# Point mutations in a minibinder against bacterial acylphosphatase

The target was a bacterial acylphosphatase.

Target sequence: MVCFCIKISGLVQGVFFRYSAKVEAEKLALVGYVKNLDDGLVESVVCGKAEKIDEFVKWCHKGPVLAQVEKVEIKEIPFRKFENFNIV

Starting minibinder sequence: MSEYDFTPEERAIVEDRFRRLRRDSRKKGISEKAVEEFRDSFLYTGDAADFLEGVRRAARNREDVLRLMRENLRLFGEEFIRLHLERMAQ

In silico complex, binder last:
Amino acid sequence: MVCFCIKISGLVQGVFFRYSAKVEAEKLALVGYVKNLDDGLVESVVCGKAEKIDEFVKWCHKGPVLAQVEKVEIKEIPFRKFENFNIV
Amino acid sequence: MSEYDFTPEERAIVEDRFRRLRRDSRKKGISEKAVEEFRDSFLYTGDAADFLEGVRRAARNREDVLRLMRENLRLFGEEFIRLHLERMAQ
């Protein structure tokens, strides 16, 4: 089990990104969180199987229908324990 | 604050869209709990305020605000259904 921090730039707040991300993460059996940052980015931490994290990151490049994703930055982080995937 | 800052006309659009989403989701076997979580997420996380501000900025006039709200909320509802059907299919 590995964990990644994902930073998503673009028109990504106010377009149901967080809700859509939660559904996608749950489908992929990932745990962690997603939140809106004050600078306009969406931040997500995901933990789970590496191949499922790759699938989640691919989804992040597209986002929900009204999102306009410009950049997705990822960074492996030390293990963090989560019980589920939450919107923060 | 729930579905706050909508005018009566805007509120009617939001209420109509969630009513339709509940009906369509039920027909597809998507739980009512999932629909209410989506509605609560929209209303209580600041998404409704950001959504409305974006629509008002993009609109040319009052009629255009209402049109864009209907179109965008319909697309959100369609995406909600698609995501949950995909989850159910795996």

Every structure described here, and every gain, loss or lack of change in binding, was computed rather than measured.

## S41→V

The first design replaced S41, in helix 2 of the binder, with valine. The starting sequence could not be placed reliably on the target, so the serine had no assignable contacts. Predicted binding was essentially unchanged, and the mutation was not kept. The valine was modelled against target Y19 and I87, but this small hydrophobic contact apparently added little.

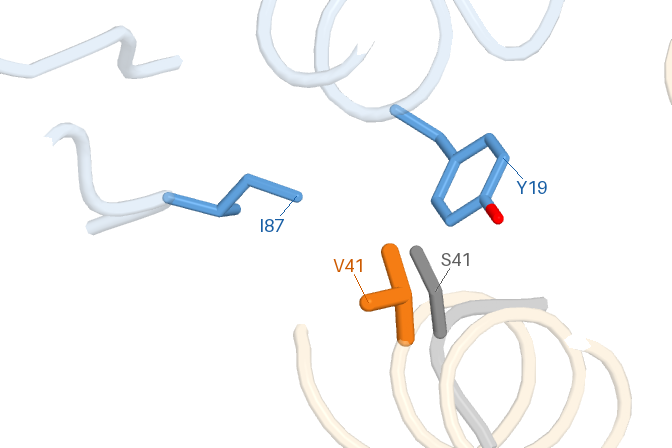
S41→V, with the old side chain in gray, the new one in orange, and target Y19 and I87 in blue. Here and below, any dashes link polar atoms that lie close in one sampled model; a bond that most other predictions lack is treated as absent in the text.

## N72→T

N72 in helix 4, likewise without known partners, became the β-branched threonine. The design was level with the parent sequence by the score and was set aside. Its position on the target remained uncertain, leaving no contacts to interpret.

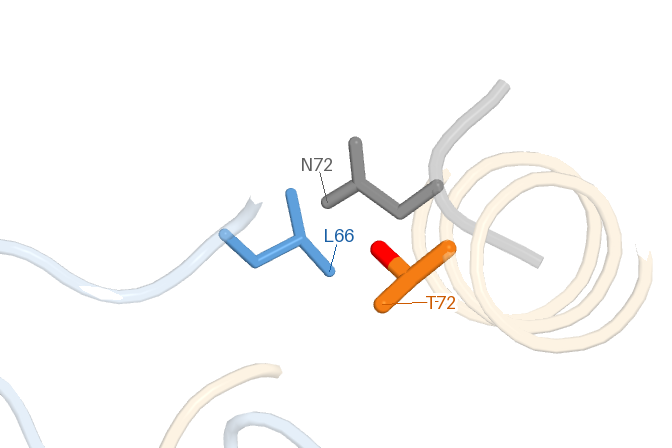
N72→T, shown with target L66.

## A34→F

In helix 2, A34, whose contacts were also undefined, was enlarged to phenylalanine. Computed binding stayed about where it had been. The added aromatic surface did not settle the binder into a dependable orientation, and the starting sequence remained the parent.

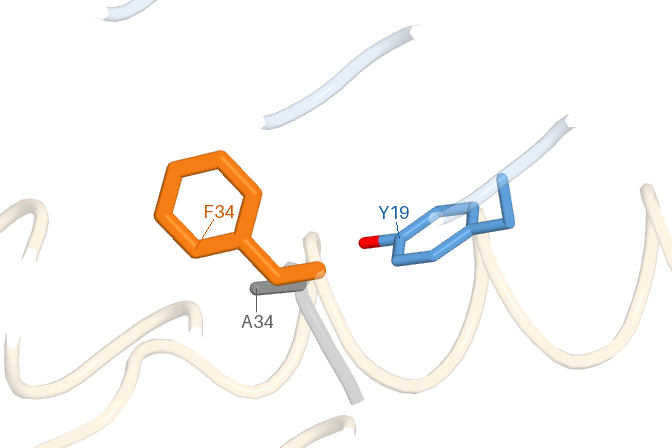
A34→F, shown with target Y19.

## F76→A

The opposite exchange removed the ring of F76 in helix 4, another residue with no assignable contacts. Predicted binding was far stronger, and this design became the parent sequence. The binder now had a defined position, with A76 resting against target F16. A likely explanation is that the phenylalanine had been too bulky, whereas a methyl group let helix 4 seat properly on the target.

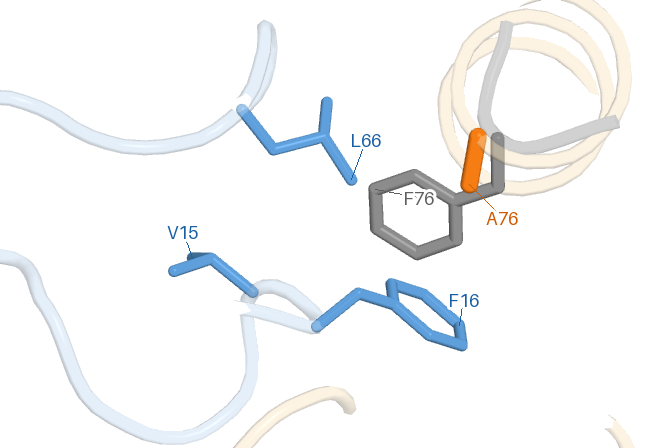
F76→A, with target V15, F16 and L66.

## L83→M

L83 in helix 4, which lay against target S20, was changed to methionine. Computed binding went up, and the mutation was carried forward with F76→A. M83 kept the contact with S20 and also reached target V23, while binder S41 came to touch target Y19. The longer, unbranched side chain probably followed the surface of the target helix better than leucine could.

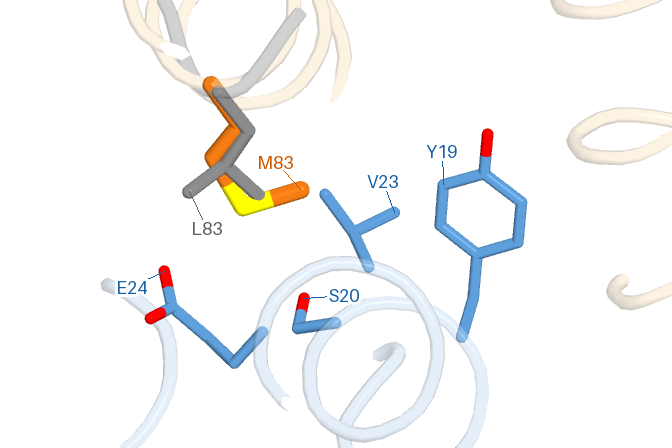
L83→M, with target Y19, S20, V23 and E24.

## F51→Y

F51 in helix 3 sat against G14 in a target loop, and mutation to tyrosine added a hydroxyl to its ring. The design was predicted to bind far more weakly and was dropped. Y51 still met G14, but binder L75 lost its contact with target L66. Because glycine lets a ring come close to the backbone, there may have been neither room nor a hydrogen-bond partner for the hydroxyl, which could have shifted the neighbouring interface.

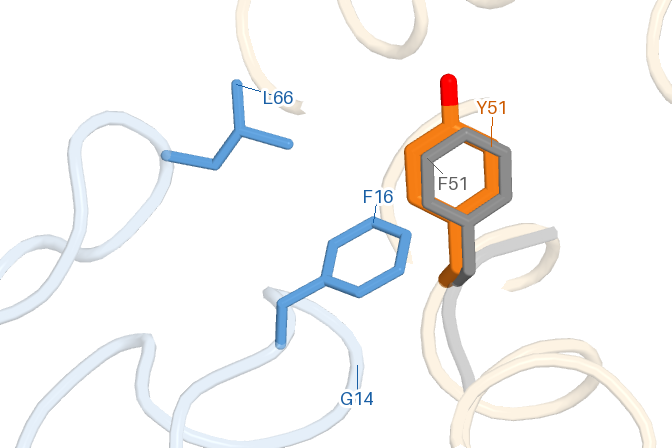
F51→Y, with target G14, F16 and L66.

## F42→H

Histidine replaced F42, a helix 2 residue in contact with target F16. Computed binding fell steeply, so F42 was retained. The binder could no longer be positioned with confidence. A smaller, more polar ring was presumably a poor partner for the target phenylalanine, although an effect on the binder's own fold could not be excluded.

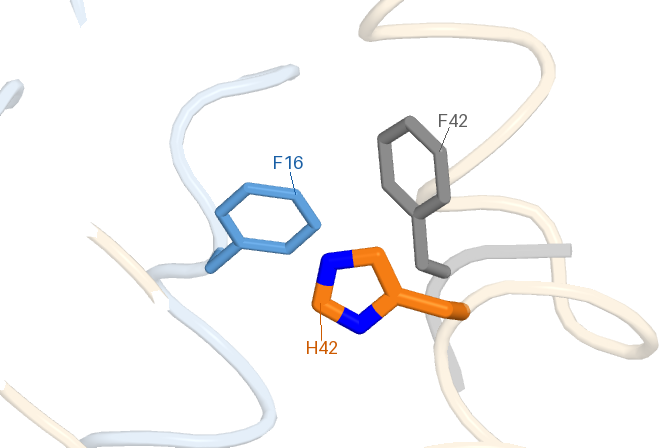
F42→H, shown with target F16.

## L75→K

L75 in helix 4, which touched target L66, was exchanged for lysine. The score did not clearly separate this design from the parent sequence, which was kept. K75 maintained the contact with L66. Its methylene groups could plausibly stand in for leucine while the charged tip remained in solvent.

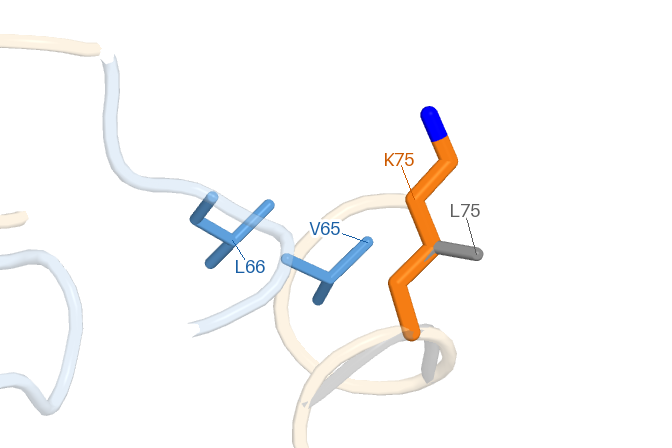
L75→K, with target V65 and L66.

## A76→F

A76, lying against target F16, was returned to phenylalanine, this time with M83 present. The design was far inferior by the score, and alanine stayed. F76 touched target F16, Y19 and P64, and new contacts appeared between binder T45 and target I87 and between binder F51 and target F16. More contacts therefore did not mean a better fit. The exchange favoured alanine in both directions, suggesting that the ring could be accommodated only in a less favourable arrangement of the two proteins.

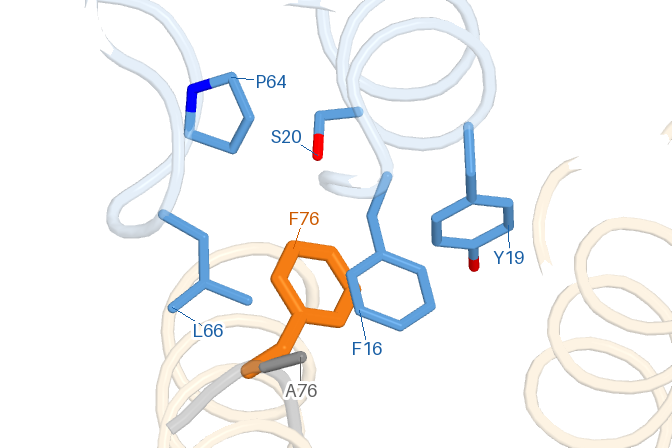
A76→F, with target F16, Y19, S20, P64 and L66.

## Q90→W

The binder's C-terminal residue, Q90, lay alongside target K27 and was mutated to tryptophan. Predicted binding was weaker, and the mutation was discarded. W90 made no lasting contact with the target. A flexible, polar glutamine may have suited this charged edge of the site better than a large ring at the end of the chain.

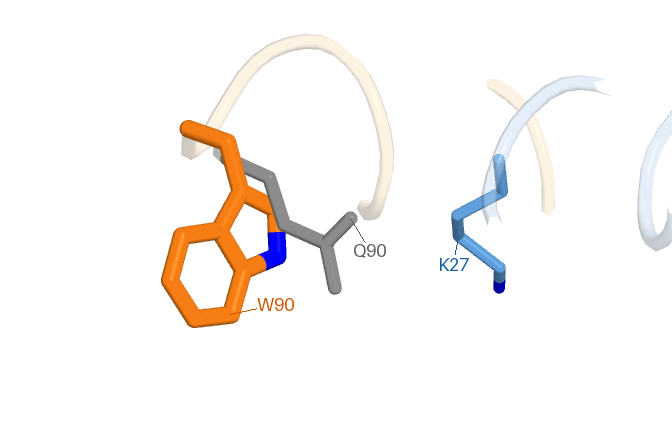
Q90→W, shown with target K27.

## S41→L

S41 in helix 2, which touched target Y19 in the current parent sequence, was changed to leucine. Computed binding showed no clear change, and serine was left in place. L41 contacted target Y19 and I87, as valine had in the starting background. Reaching I87 with an aliphatic side chain again seemed insufficient to make a difference.

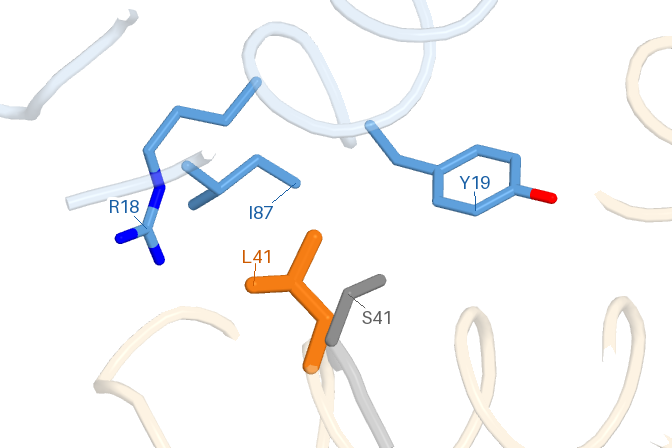
S41→L, with target R18, Y19 and I87.

## H84→V

H84 in helix 4 formed a hydrogen bond with target Y19 and was replaced by valine. This design was predicted to bind much more weakly and was not pursued. V84 only grazed Y19, and its short, nonpolar side chain could not supply the hydrogen bond. That loss was the likely cause, and a new salt bridge between binder E86 and target K27 did not make up for it.

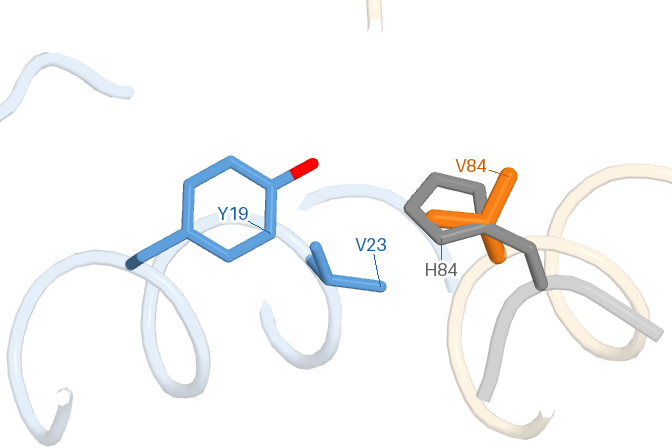
H84→V, with target Y19 and V23.

## S41→F

S41, still in contact with target Y19, was next changed to phenylalanine. The design was predicted to bind more tightly, and the mutation joined F76→A and L83→M in the parent sequence. F41 met target Y19 and I87, as valine and leucine had, but also extended to F16 and R18. In helix 3, binder D47 came against target G14 and gained hydrogen bonds to the backbone of G14 and F16. The broad ring probably spanned a patch that the aliphatic residues had only partly covered, and may have helped position D47 against the loop.

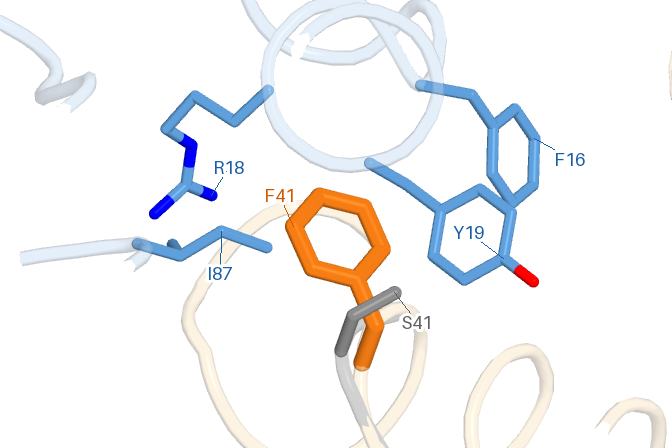
S41→F, with target F16, R18, Y19 and I87.

## E79→W

Tryptophan was substituted for E79 in helix 4, which rested on target P64 and V65 and hydrogen-bonded to the V65 backbone. Computed binding went down sharply, and the parent sequence stood. W79 still touched P64 and V65 and also reached target Y19 and S20, but the hydrogen bond was gone and binder M83 lost its contact with S20. The indole could not replace glutamate as a hydrogen-bond acceptor, and its bulk may also have displaced the methionine.

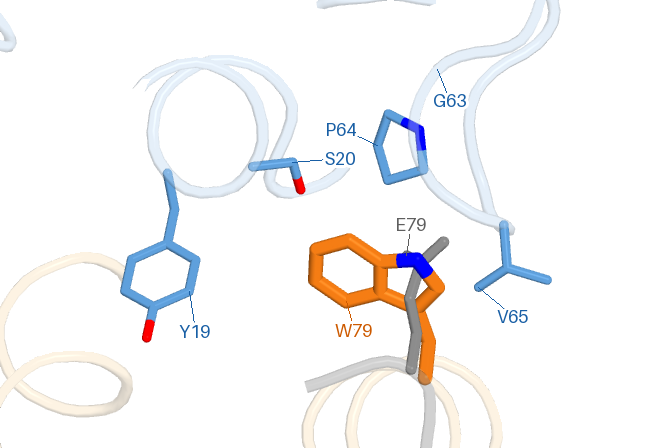
E79→W, with target Y19, S20, G63, P64 and V65.

## E79→F

The same glutamate, with its hold on target P64 and V65, was changed to phenylalanine. This design was far inferior to the parent sequence by the score and was also rejected. No reliable placement on the target emerged. Since a smaller ring also fared badly, loss of the carboxylate and its backbone hydrogen bond was a plausible common cause, though both rings might simply have fitted poorly.

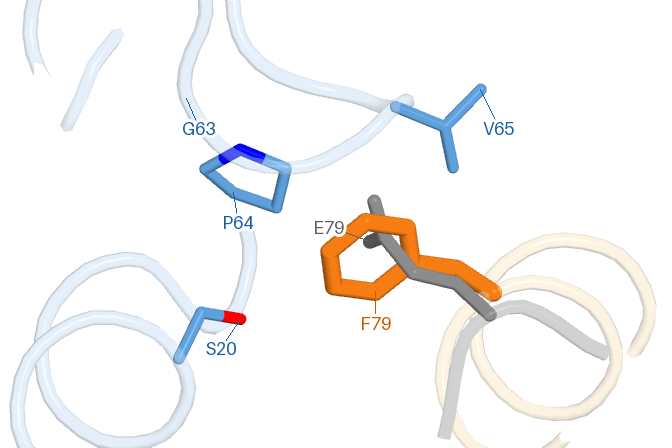
E79→F, with target S20, G63, P64 and V65.

## F38→Y

F38 in helix 2, which contacted target F16 and Y19, was converted to tyrosine. Predicted binding was comparable to that of the parent sequence, so phenylalanine was kept. Y38 preserved both contacts. Unlike at position 51, the hydroxyl appeared to find room here, without adding a useful interaction.

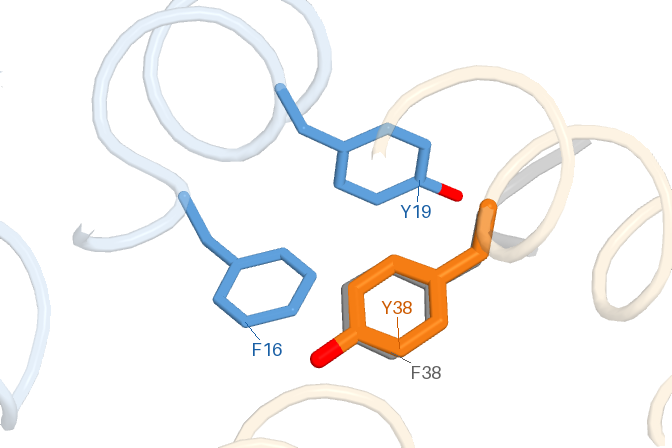
F38→Y, with target F16 and Y19.

## S41→F + F76→A + L83→M

The best design overall carried S41→F + F76→A + L83→M. Its predicted binding was far stronger than that of the starting sequence, and its interface was modelled with confidence.

Final sequence: MSEYDFTPEERAIVEDRFRRLRRDSRKKGISEKAVEEFRDFFLYTGDAADFLEGVRRAARNREDVLRLMRENLRLAGEEFIRMHLERMAQ

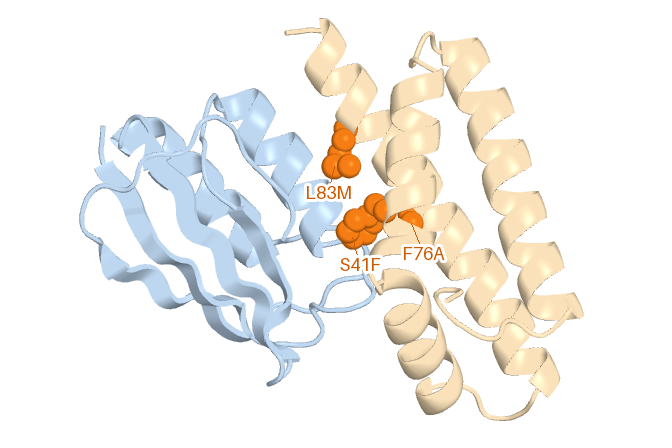
The final complex, with the target in pale blue, the binder in pale orange, and the side chains of S41→F + F76→A + L83→M as orange spheres.

## What the predictions favoured against this target

The modelled interface centred on target F16 and Y19. Binder F38, F41, F42, L73 and A76 gathered around F16, while F38, F41 and F80 covered Y19. The preferred size of side chain depended on position. Alanine was strongly favoured over phenylalanine at 76, whereas at 41 phenylalanine helped and valine and leucine were neutral. At 83, methionine, which reached target V23, was preferred to leucine.

Polar interactions bordered this hydrophobic centre. The predictions favoured keeping binder E79, hydrogen-bonded to the target V65 backbone, and H84, hydrogen-bonded to target Y19. Glutamine was also preferred to tryptophan at 90, beside target K27. In the final model, binder D47 engaged the backbone of target G14 and F16 and formed a salt bridge with target R18. Binder T45 hydrogen-bonded to the same arginine, and binder R87 paired with target E26. Positions 45, 47 and 87 were not mutated, so their contributions remained untested.

The changes to avoid, by these predictions, were a bulky ring at 76, a more polar ring in place of F42 or F51, and hydrophobic replacements for the hydrogen-bonding residues at 79 and 84. Tyrosine at 38 and lysine at 75 were tolerated without benefit. Overall, the predictions favoured closely fitted hydrophobic side chains around target F16 and Y19, with the surrounding hydrogen bonds left intact.